# Mutating a nanobody against an Actinomycetes protein

The target is the pyridoxamine 5'-phosphate oxidase putative domain-containing protein from Actinomycetes.

Target sequence: MNNEDSPINAVEEDTCWGYLDTAPVGRLATSVDDQPEIFPVNYVVDGPSVVFRTAEGSKLDEIVRNHAVAFEADGWKEEGGWSVVLRGTAEVITGTDELARCEKLPLRPWIPTAKKTWVRIEPDTITGRTFAFGPEPTS

Starting nanobody, numbered sequentially along the chain: QWQLVESGGGLVQAGGSLRLSCTASGFLVEMYFTGWYRQTAGNEREWVAFILPSGSINYADSVKGRFTISRDNAKNTVYLQMNSLKPEDTAVYYCAAIDLEEIDRSWGQGTPVTVSS

This is the structural model for those sequences.
């Protein structure tokens, strides 16, 4: 249960997507054979999903093929911040029409590399929190 | 300051169509999170469809394929085209805009939609 006067508040699903839309980089968490890994990814929101690129044949390309993942992004400024976590399934995008559409997505500037594999995270859950800075409570 | 005015609600038979409009003033719809929400009696308001500033669009599962959200930036207006309406779509429909910096929502007055069987 969250309180609007609290320094930490849960946010509704629609607002979570709003926050994700404002940030260019997030963290993808994977777990294969009980081996957790975290990868920073440059992503874009596309409908109720997160889409990113990775190098063809990379370790991440191999890991995300139809696997359960978690994804997190956050942002902050002087007076507070936000954090959003989504859990879902990562799938490599292979359909020709869908790939053509992905090439038009507003993925923000990225270091130019030969990254050709598009991955979509289909969410099962999305949760988020906001944080407000202020003095510590005395009671 | 931020104002949202919904129109287009009414009574319609199941299977029919209705187009809702939400005209905004005090902000540009293309710059902010805007969307449509609905509330049935005795229940909390739920989101139906929204457009992010990036242009990305989300729909609730219950309306996918039947409803289409769009915006006309020149008229500062957000639309909800509702097709293949069902009695369970009966609700008061609200337009809202979200200022993520202030964590605040601005709501319209609501427009009732009744879908008869």
């Amino acid at each position: 249960m969250n309180n609007e006067d609290s320094p930490i508040n849960a946010v509704e699903e629609d607002t979570c997507w709003g926050y994700l839309d404002t940030a260019p980089v997030g963290r993808l968490a994977t777990s294969v054979d009980d081996q957790p890994e975290i990868f920073p990814v440059n992503y874009v929101v596309d409908g109720p999903s997160v889409v990113f690129r990775t190098a063809e044949g990379s370790k991440l390309d191999e890991i995300v093929r139809n696997h359960a993942v978690a994804f997190e992004a956050d942002g902050w400024k002087e007076e507070g911040g936000w954090s959003v976590v989504l859990r879902g399934t990562a799938e490599v995008i292979t359909g020709t029409d869908e790939l053509a559409r992905c090439e038009k997505l507003p993925l923000r500037p990225w270091i130019p590399t030969a990254k050709k594999t598009w991955v979509r995270i289909e969410p099962d859950t999305i949760t988020g929190r906001t944080f407000a800075f202020g003095p510590e409570p005395t009671s | 300051q931020w104002q949202l005015v919904e129109s287009g609600g009414g009574l319609v038979q199941a299977g029919g169509s209705l187009r809702l409009s939400c005209t905004a003033s005090g902000f540009l719809v293309e710059m902010y999170f805007t969307g449509w929400y609905r509330q049935t009696a005795g229940n909390e308001r739920e989101w139906v469809a929204f457009i992010l500033p990036s242009g990305s669009i989300n729909y609730a599962d219950s309306v996918k394929g039947r409803f289409t959200i769009s915006r006309d930036n020149a008229k500062n207006t957000v639309y909800l085209q509702m097709n293949s309406l069902k009695p369970e779509d009966t609700a008061v429909y609200y337009c809202a805009a979200i200022d993520l910096e202030e964590i605040d929502r601005s709501w319209g007055q609501g427009t009732p939609v009744t879908v008869s069987s």

All structures and all shifts in binding described here are computational predictions, and none has been checked by experiment.

## N58→Q

With the starting nanobody as the baseline, what happens when N58 in its CDR2 loop becomes glutamine?

Result: Predicted affinity is far lower. N58 rests against target G47 and P48, whereas the Q58 variant cannot be placed reliably on the target. Glutamine keeps the amide and adds just one methylene, so this target loop may be sensitive to exactly where a polar group sits.

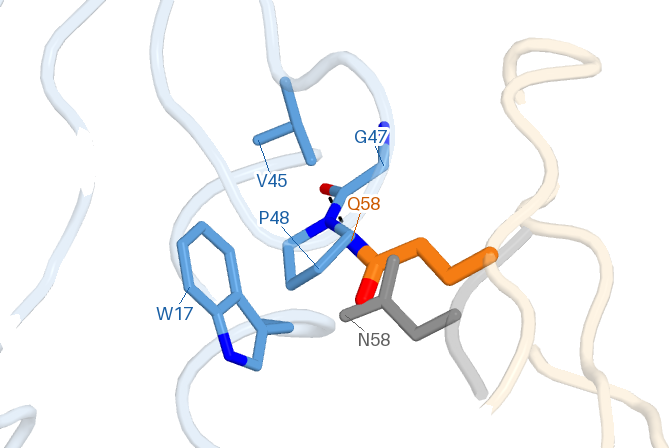
N58→Q near target W17, V45, G47 and P48, with the old side chain gray, the new one orange and target residues blue. Dashes in these pictures mark polar contacts in a single prediction; only those that persist from model to model count as bonds in the text.

## P53→R

How does the binder fare with arginine in place of proline at CDR2 position 53?

Result: The mutation is predicted to boost binding. P53 only grazes target D21, while R53 forms a backbone hydrogen bond to it. Proline lacks a backbone NH, so the gain may come from supplying that donor, with the positive charge perhaps helping near an aspartate. This variant becomes the baseline.

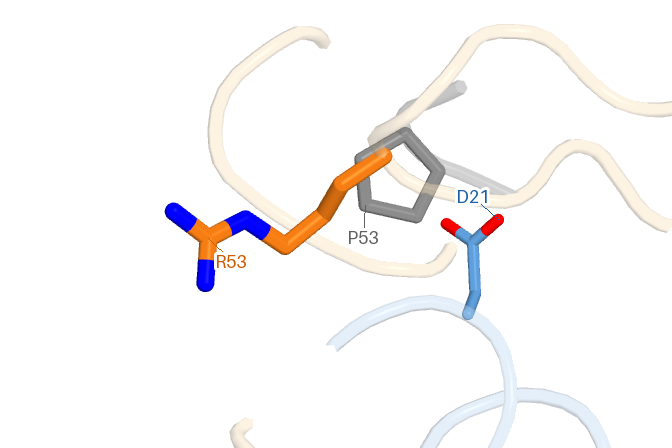
P53→R beside target D21.

## I103→D

What does aspartate do in place of the hydrophobic I103 in the binder's CDR3?

Result: Predicted affinity is higher. I103 lies against target T130, while D103 gives up that contact and merely brushes target Y19. These contacts do not explain the improvement. D103 joins R53 in the baseline.

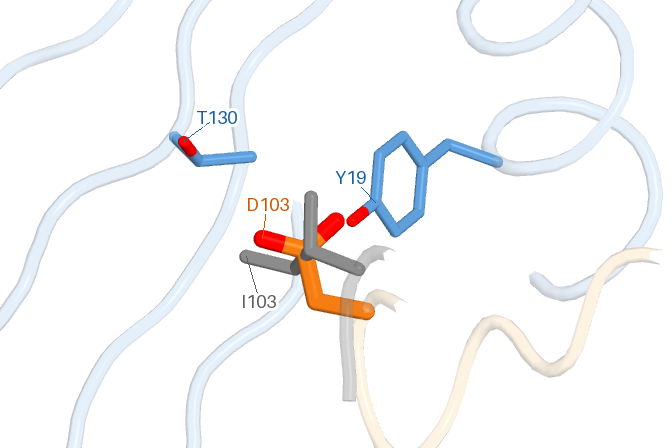
I103→D with target Y19 and T130.

## F50→I, N58→W and E101→Y

What if the binder takes isoleucine at 50 and tryptophan at 58 in CDR2, plus tyrosine at 101 in CDR3?

Result: Together they are predicted to diminish binding sharply. In the baseline, F50 presses against target D14 and W17, N58 meets target G47 and P48, and E101 makes a backbone hydrogen bond to target K77. The variant has no dependable bound structure, so the loss cannot be assigned to any one mutation, and none is kept.

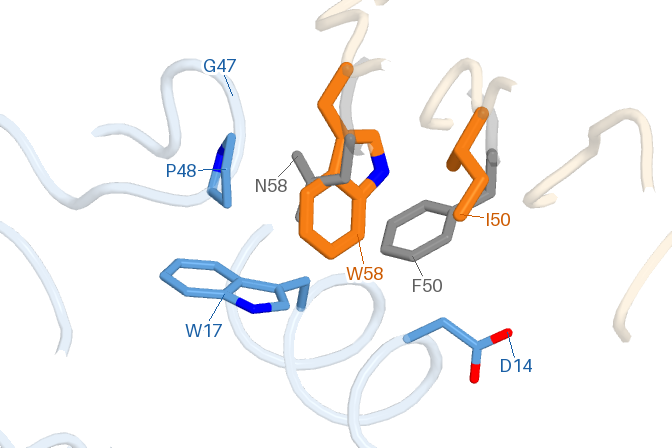
N58→W and F50→I among target D14, W17, G47 and P48.

## F50→R, L52→N and R105→T

How do polar replacements for the binder's F50 and L52 in CDR2 combine with threonine at CDR3 position 105?

Result: Predicted affinity ends up much lower. Baseline F50 and L52 both touch target W17, and also reach target D14 and D21 respectively. Binder R105 forms a salt bridge with target D14 and a hydrogen bond to target T15. No convincing complex emerges for the variant, plausibly because it removes both hydrophobic cover and a charge pair. The baseline stands.

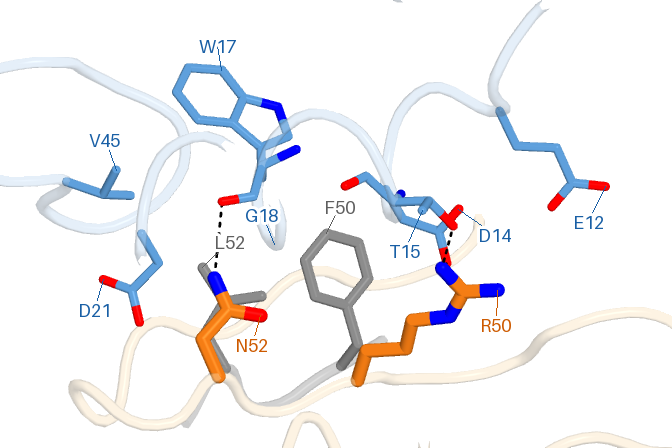
L52→N and F50→R, with target residues including D14, W17 and D21.

## S54→K

What comes of putting lysine at the binder's CDR2 position 54?

Result: Lysine is predicted to diminish binding. S54 hydrogen-bonds to target D21 through both its backbone and its hydroxyl. K54 keeps the backbone bond, leans on D21 and bonds to that residue's backbone, while binder L52 and S56 gain contact with target V45. The short hydroxyl seems to suit this aspartate better than a long, flexible cation does, and S54 stays.

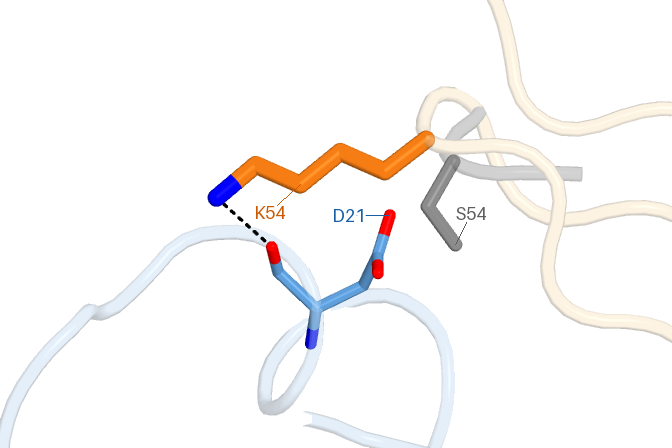
S54→K next to target D21.

## N58→M

How does methionine compare with asparagine at the binder's CDR2 position 58?

Result: Predicted affinity is lower with methionine. M58 preserves the contacts with target G47 and P48 and also reaches target W17, so lost contact does not account for the drop. Ordering a flexible side chain may cost more than the added packing returns. The baseline keeps N58.

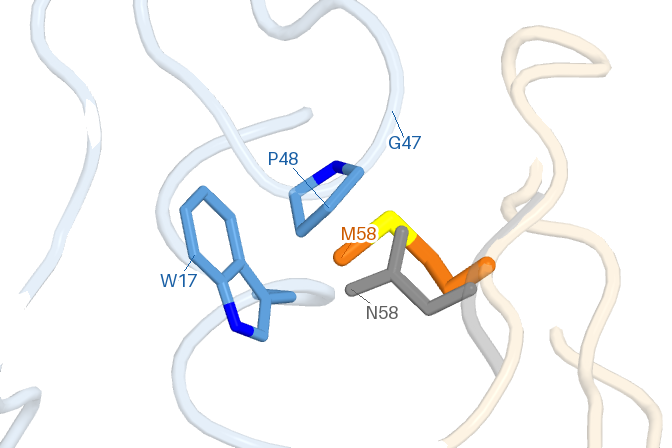
N58→M with target W17, G47 and P48.

## I57→T, N58→G and R105→Y

What follows when the binder's CDR2 positions 57 and 58 become threonine and glycine, and CDR3 position 105 becomes tyrosine?

Result: This combination is predicted to diminish binding greatly. Beforehand, binder I57 skims target G47, N58 sits against target G47 and P48, and R105 bonds to target D14 and T15. Afterward, the nanobody's position is too uncertain to assign contacts. Glycine might loosen CDR2, but the effects cannot be separated here, and all three mutations are dropped.

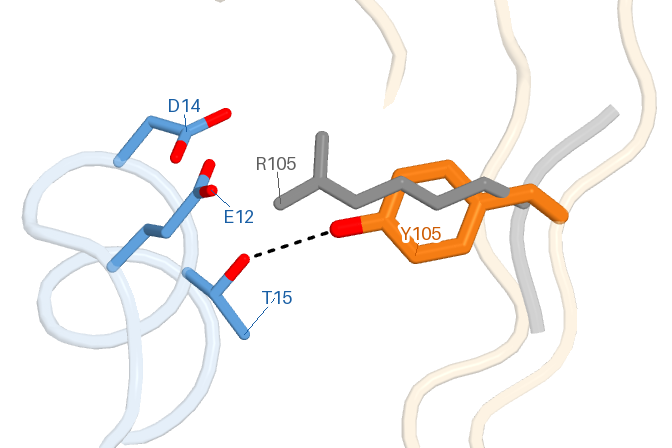
R105→Y, one of this variant's mutations, near target E12, D14 and T15.

## S56→L

What is the effect of trading serine for leucine at position 56 of the binder's CDR2?

Result: Predicted affinity is far lower. The S56 hydroxyl hydrogen-bonds to the backbone of target G47, and the leucine variant finds no well-defined way to sit on the target. Leucine's side chain cannot make that bond and needs more room, either of which could explain the loss. S56 is retained.

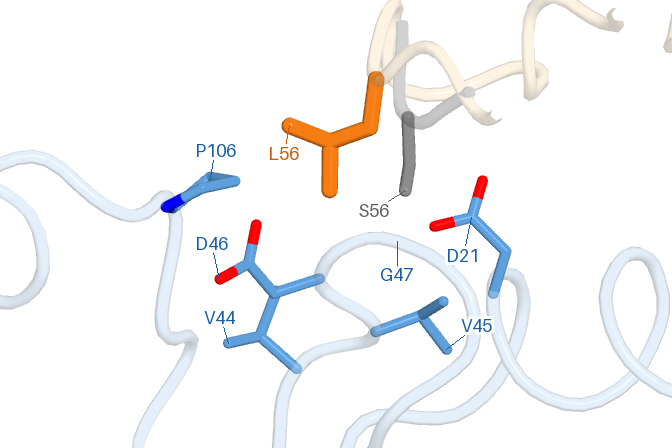
S56→L amid target residues including D21, V45, D46 and G47.

## F33→V

What happens when F33 in the binder's CDR1 shrinks to valine?

Result: Valine is predicted to boost binding. F33 lies against target D14, T15 and G18, whereas V33 makes only glancing contact with D14 and G18. Binder W47 also loses its contact with target D14.

CDR3, however, gains: I98 now meets target D14, the L100 backbone hydrogen-bonds to target Y19, and D103 hydrogen-bonds to target T130. Removing the ring may let that loop settle more closely onto the target. V33 enters the baseline alongside R53 and D103.

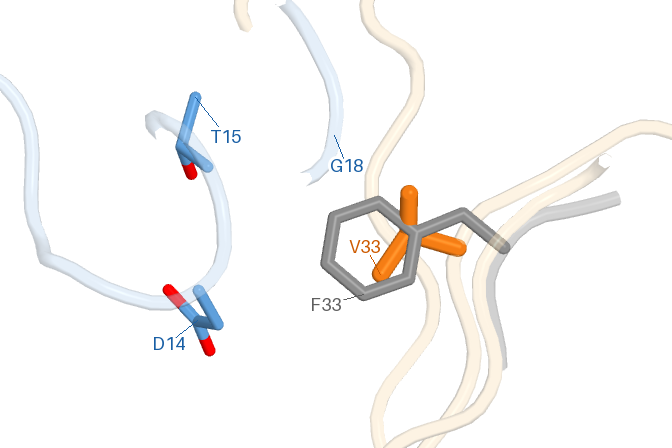
F33→V facing target D14, T15 and G18.

## V33→Y, L52→N and S54→G

How does the binder respond to tyrosine at CDR1 position 33, with asparagine at 52 and glycine at 54 in CDR2?

Result: The variant's predicted affinity is much lower. In the baseline, V33 lightly touches target D14 and G18, L52 covers target W17 and D21, and S54 hydrogen-bonds to D21. No trustworthy bound arrangement remains after the changes. Renewed bulk at 33, polarity at 52 and the missing hydroxyl at 54 could each contribute, and none is carried forward.

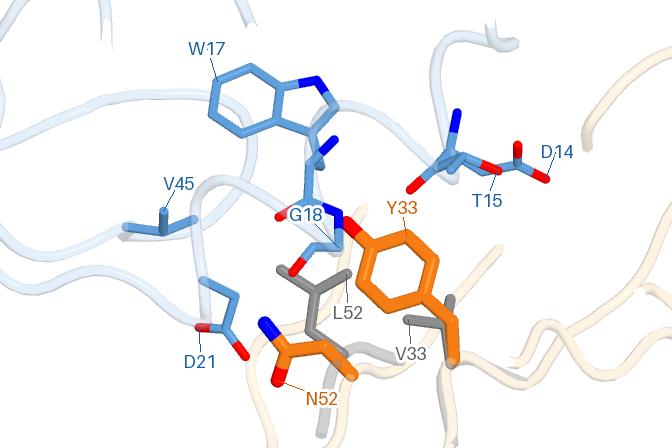
L52→N and V33→Y overlaid on the baseline's pose, near target D14, W17, G18 and D21.

## N58→F

What does a phenylalanine ring do at the binder's CDR2 position 58?

Result: Predicted affinity is about the same. In the current baseline N58 touches only target P48, while F58 spreads across target W17, V45, G47 and P48. Meanwhile, binder E101 loses its backbone hydrogen bond to target K77, which may offset the wider packing. Since a ring fits, size alone is unlikely to explain the glutamine and methionine outcomes. N58 remains.

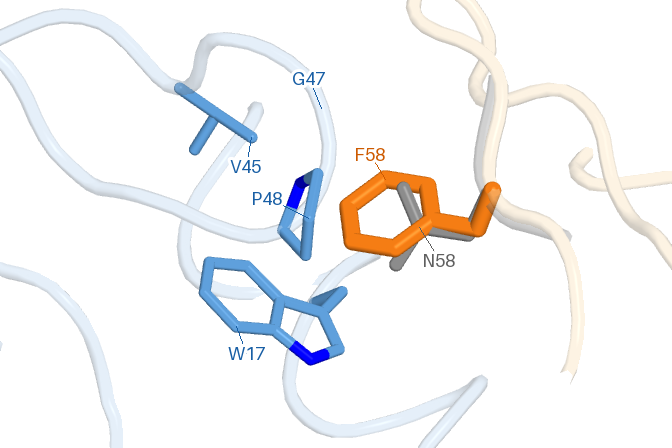
N58→F alongside target W17, V45, G47 and P48.

## F50→K

What if lysine replaces F50 in the binder's CDR2?

Result: The swap is predicted to diminish binding severely. F50 nestles against target D14 and W17, but with K50 the complex cannot be modelled with confidence. Although lysine could in principle pair with the aspartate, this spot appears to need a broad hydrophobic surface more than a charge. The baseline keeps F50.

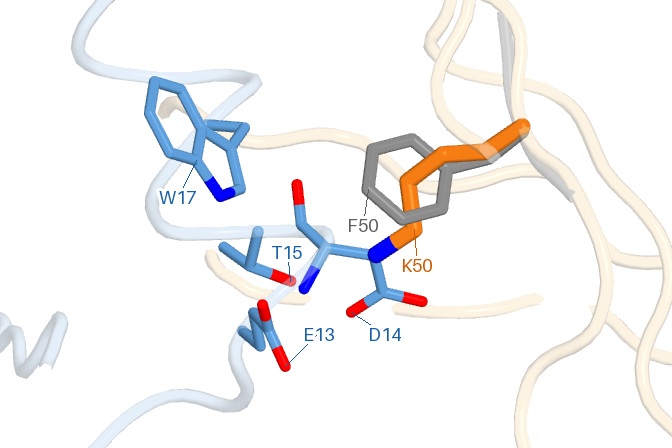
F50→K overlaid on the baseline's pose, with target E13, D14, T15 and W17.

## T34→M, E102→R and D103→I

What comes of methionine at the binder's CDR1 position 34, together with arginine at 102 and a return to isoleucine at 103 in CDR3?

Result: Predicted affinity is higher. Neither 34 nor 102 holds a persistent target contact before or after. Position 103 trades a hydrogen bond to target T130 for packing against it, and binder E101 loses its backbone bond to target K77.

The contacts leave the gain unexplained. M34 might alter the nanobody's internal packing, and R102 might suit an acidic target, but no mutation can be credited alone, particularly as aspartate was favored over isoleucine at 103 earlier. All three pass into the baseline.

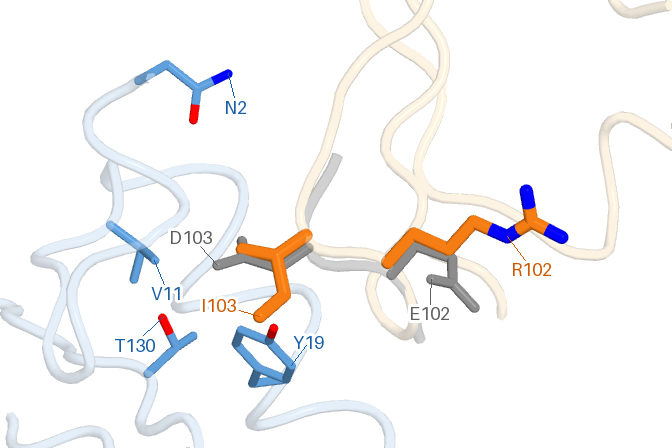
D103→I and E102→R with target N2, V11, Y19 and T130.

## F50→H, N58→L and R105→L

How does the binder do with histidine at 50 and leucine at 58 in CDR2, and another leucine at 105 in CDR3?

Result: The set is predicted to diminish binding steeply. Baseline F50 contacts target D14 and W17, N58 contacts target P48, and R105 bonds to target D14 and T15. The variant's placement is unresolved. A more polar ring at 50 and a nonpolar side chain at 105 may both weaken the hold around target D14. The baseline is unchanged.

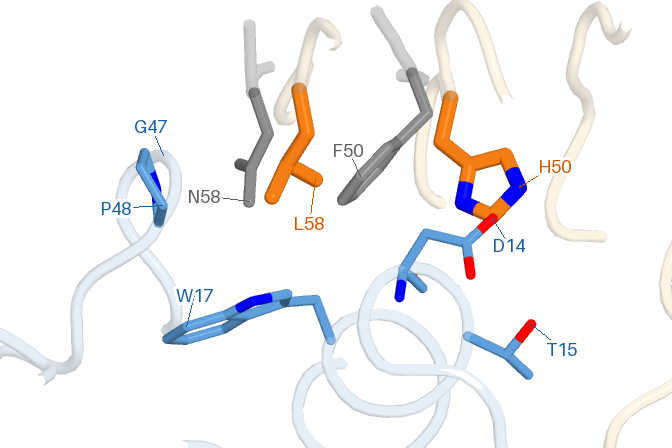
N58→L and F50→H near target D14, T15, W17, G47 and P48.

## F50→I

What does isoleucine at the binder's CDR2 position 50 do on its own?

Result: Predicted affinity is lower. I50 keeps phenylalanine's contact with target D14 but no longer reaches target W17. Binder W47 also loses its hydrogen bond and packing with target E13, although binder N58 picks up target G47. The drop is milder than with lysine, suggesting that hydrophobicity does part of the job and the ring's reach adds to it. F50 stays.

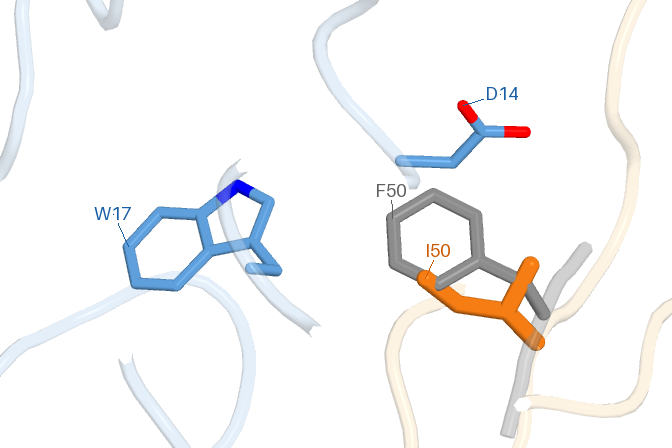
F50→I beside target D14 and W17.

## R105→Y

Taken alone, how does tyrosine compare with arginine at the binder's CDR3 position 105?

Result: Predicted binding is essentially unchanged. R105 makes a salt bridge with target D14 and a hydrogen bond to target T15. Y105 hydrogen-bonds to both and rests against D14, while binder L100 gains contact with T15, apparently making up for the lost charge pair. This hints that the earlier loss with I57→T and N58→G was not due to tyrosine alone, though the baseline has since changed. R105 is kept.

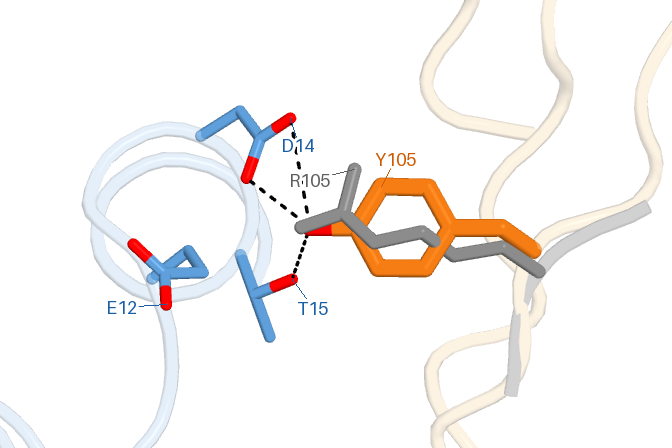
R105→Y with target E12, D14 and T15.

## L28→I

What happens when L28 in the binder's CDR1 becomes isoleucine?

Result: Predicted affinity stays roughly level. Neither residue makes lasting contact with the target, and the two are alike in size and hydrophobicity, which probably explains the lack of effect. The baseline retains L28.

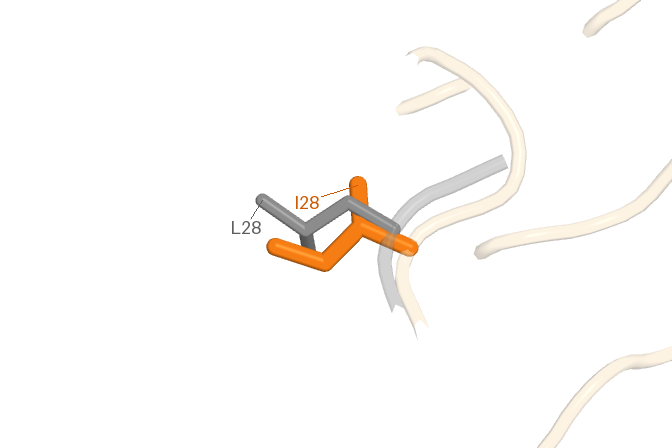
L28→I, with no target residue close enough to be drawn.

## The design with F33→V, T34→M, P53→R and E102→R

The best design carries these four mutations, with position 103 back at its starting isoleucine. Its predicted affinity is far higher than the starting nanobody's, and its interface is modelled with confidence.

Final sequence: QWQLVESGGGLVQAGGSLRLSCTASGFLVEMYVMGWYRQTAGNEREWVAFILRSGSINYADSVKGRFTISRDNAKNTVYLQMNSLKPEDTAVYYCAAIDLERIDRSWGQGTPVTVSS

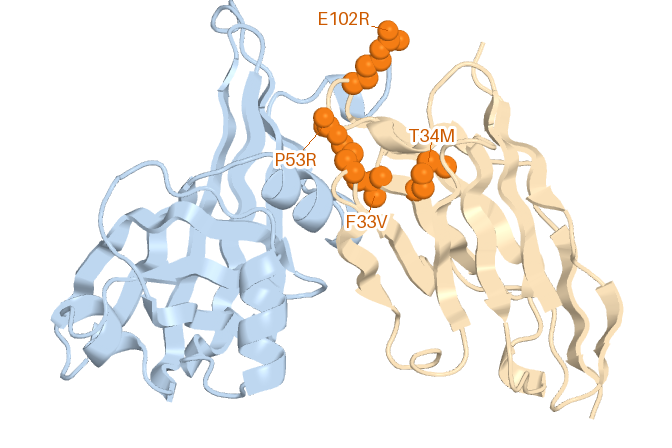
The whole final complex, with the target pale blue, the binder pale orange and side chains that differ from the start as orange spheres.

## What this target wants from a binder

The predictions favor a binder that follows the target helix from E13 to D21, with hydrophobic residues at the middle and polar partners at either end. Target W17 is met by binder F50 and L52, with phenylalanine the best residue tried at 50. At one end, framework W47 engages target E13, while framework Y37 and CDR3 I98 and R105 surround target D14. Position 105 seems to want a long hydrogen-bonding side chain, either arginine or tyrosine. At the other end, target D21 is best served by serine at binder position 54 and by arginine over proline at 53.

Binder S56 supplies a small hydroxyl for the backbone of target G47, and position 58 accepts asparagine or phenylalanine beside target P48. In CDR3, L100 meets target G18 and Y19, E101 pairs with target K77, and I103 lies against target T130, though the preference at 103 is unsettled. Valine is favored over phenylalanine at binder position 33, while M34 and R102 are supported only as part of a group.

On the binder, the predictions argue against lysine or isoleucine at 50, lysine at 54, leucine at 56, and glutamine or methionine at 58. They also favor preserving the CDR2 contacts, since every combination that altered position 50, 52 or 58 has far lower predicted affinity.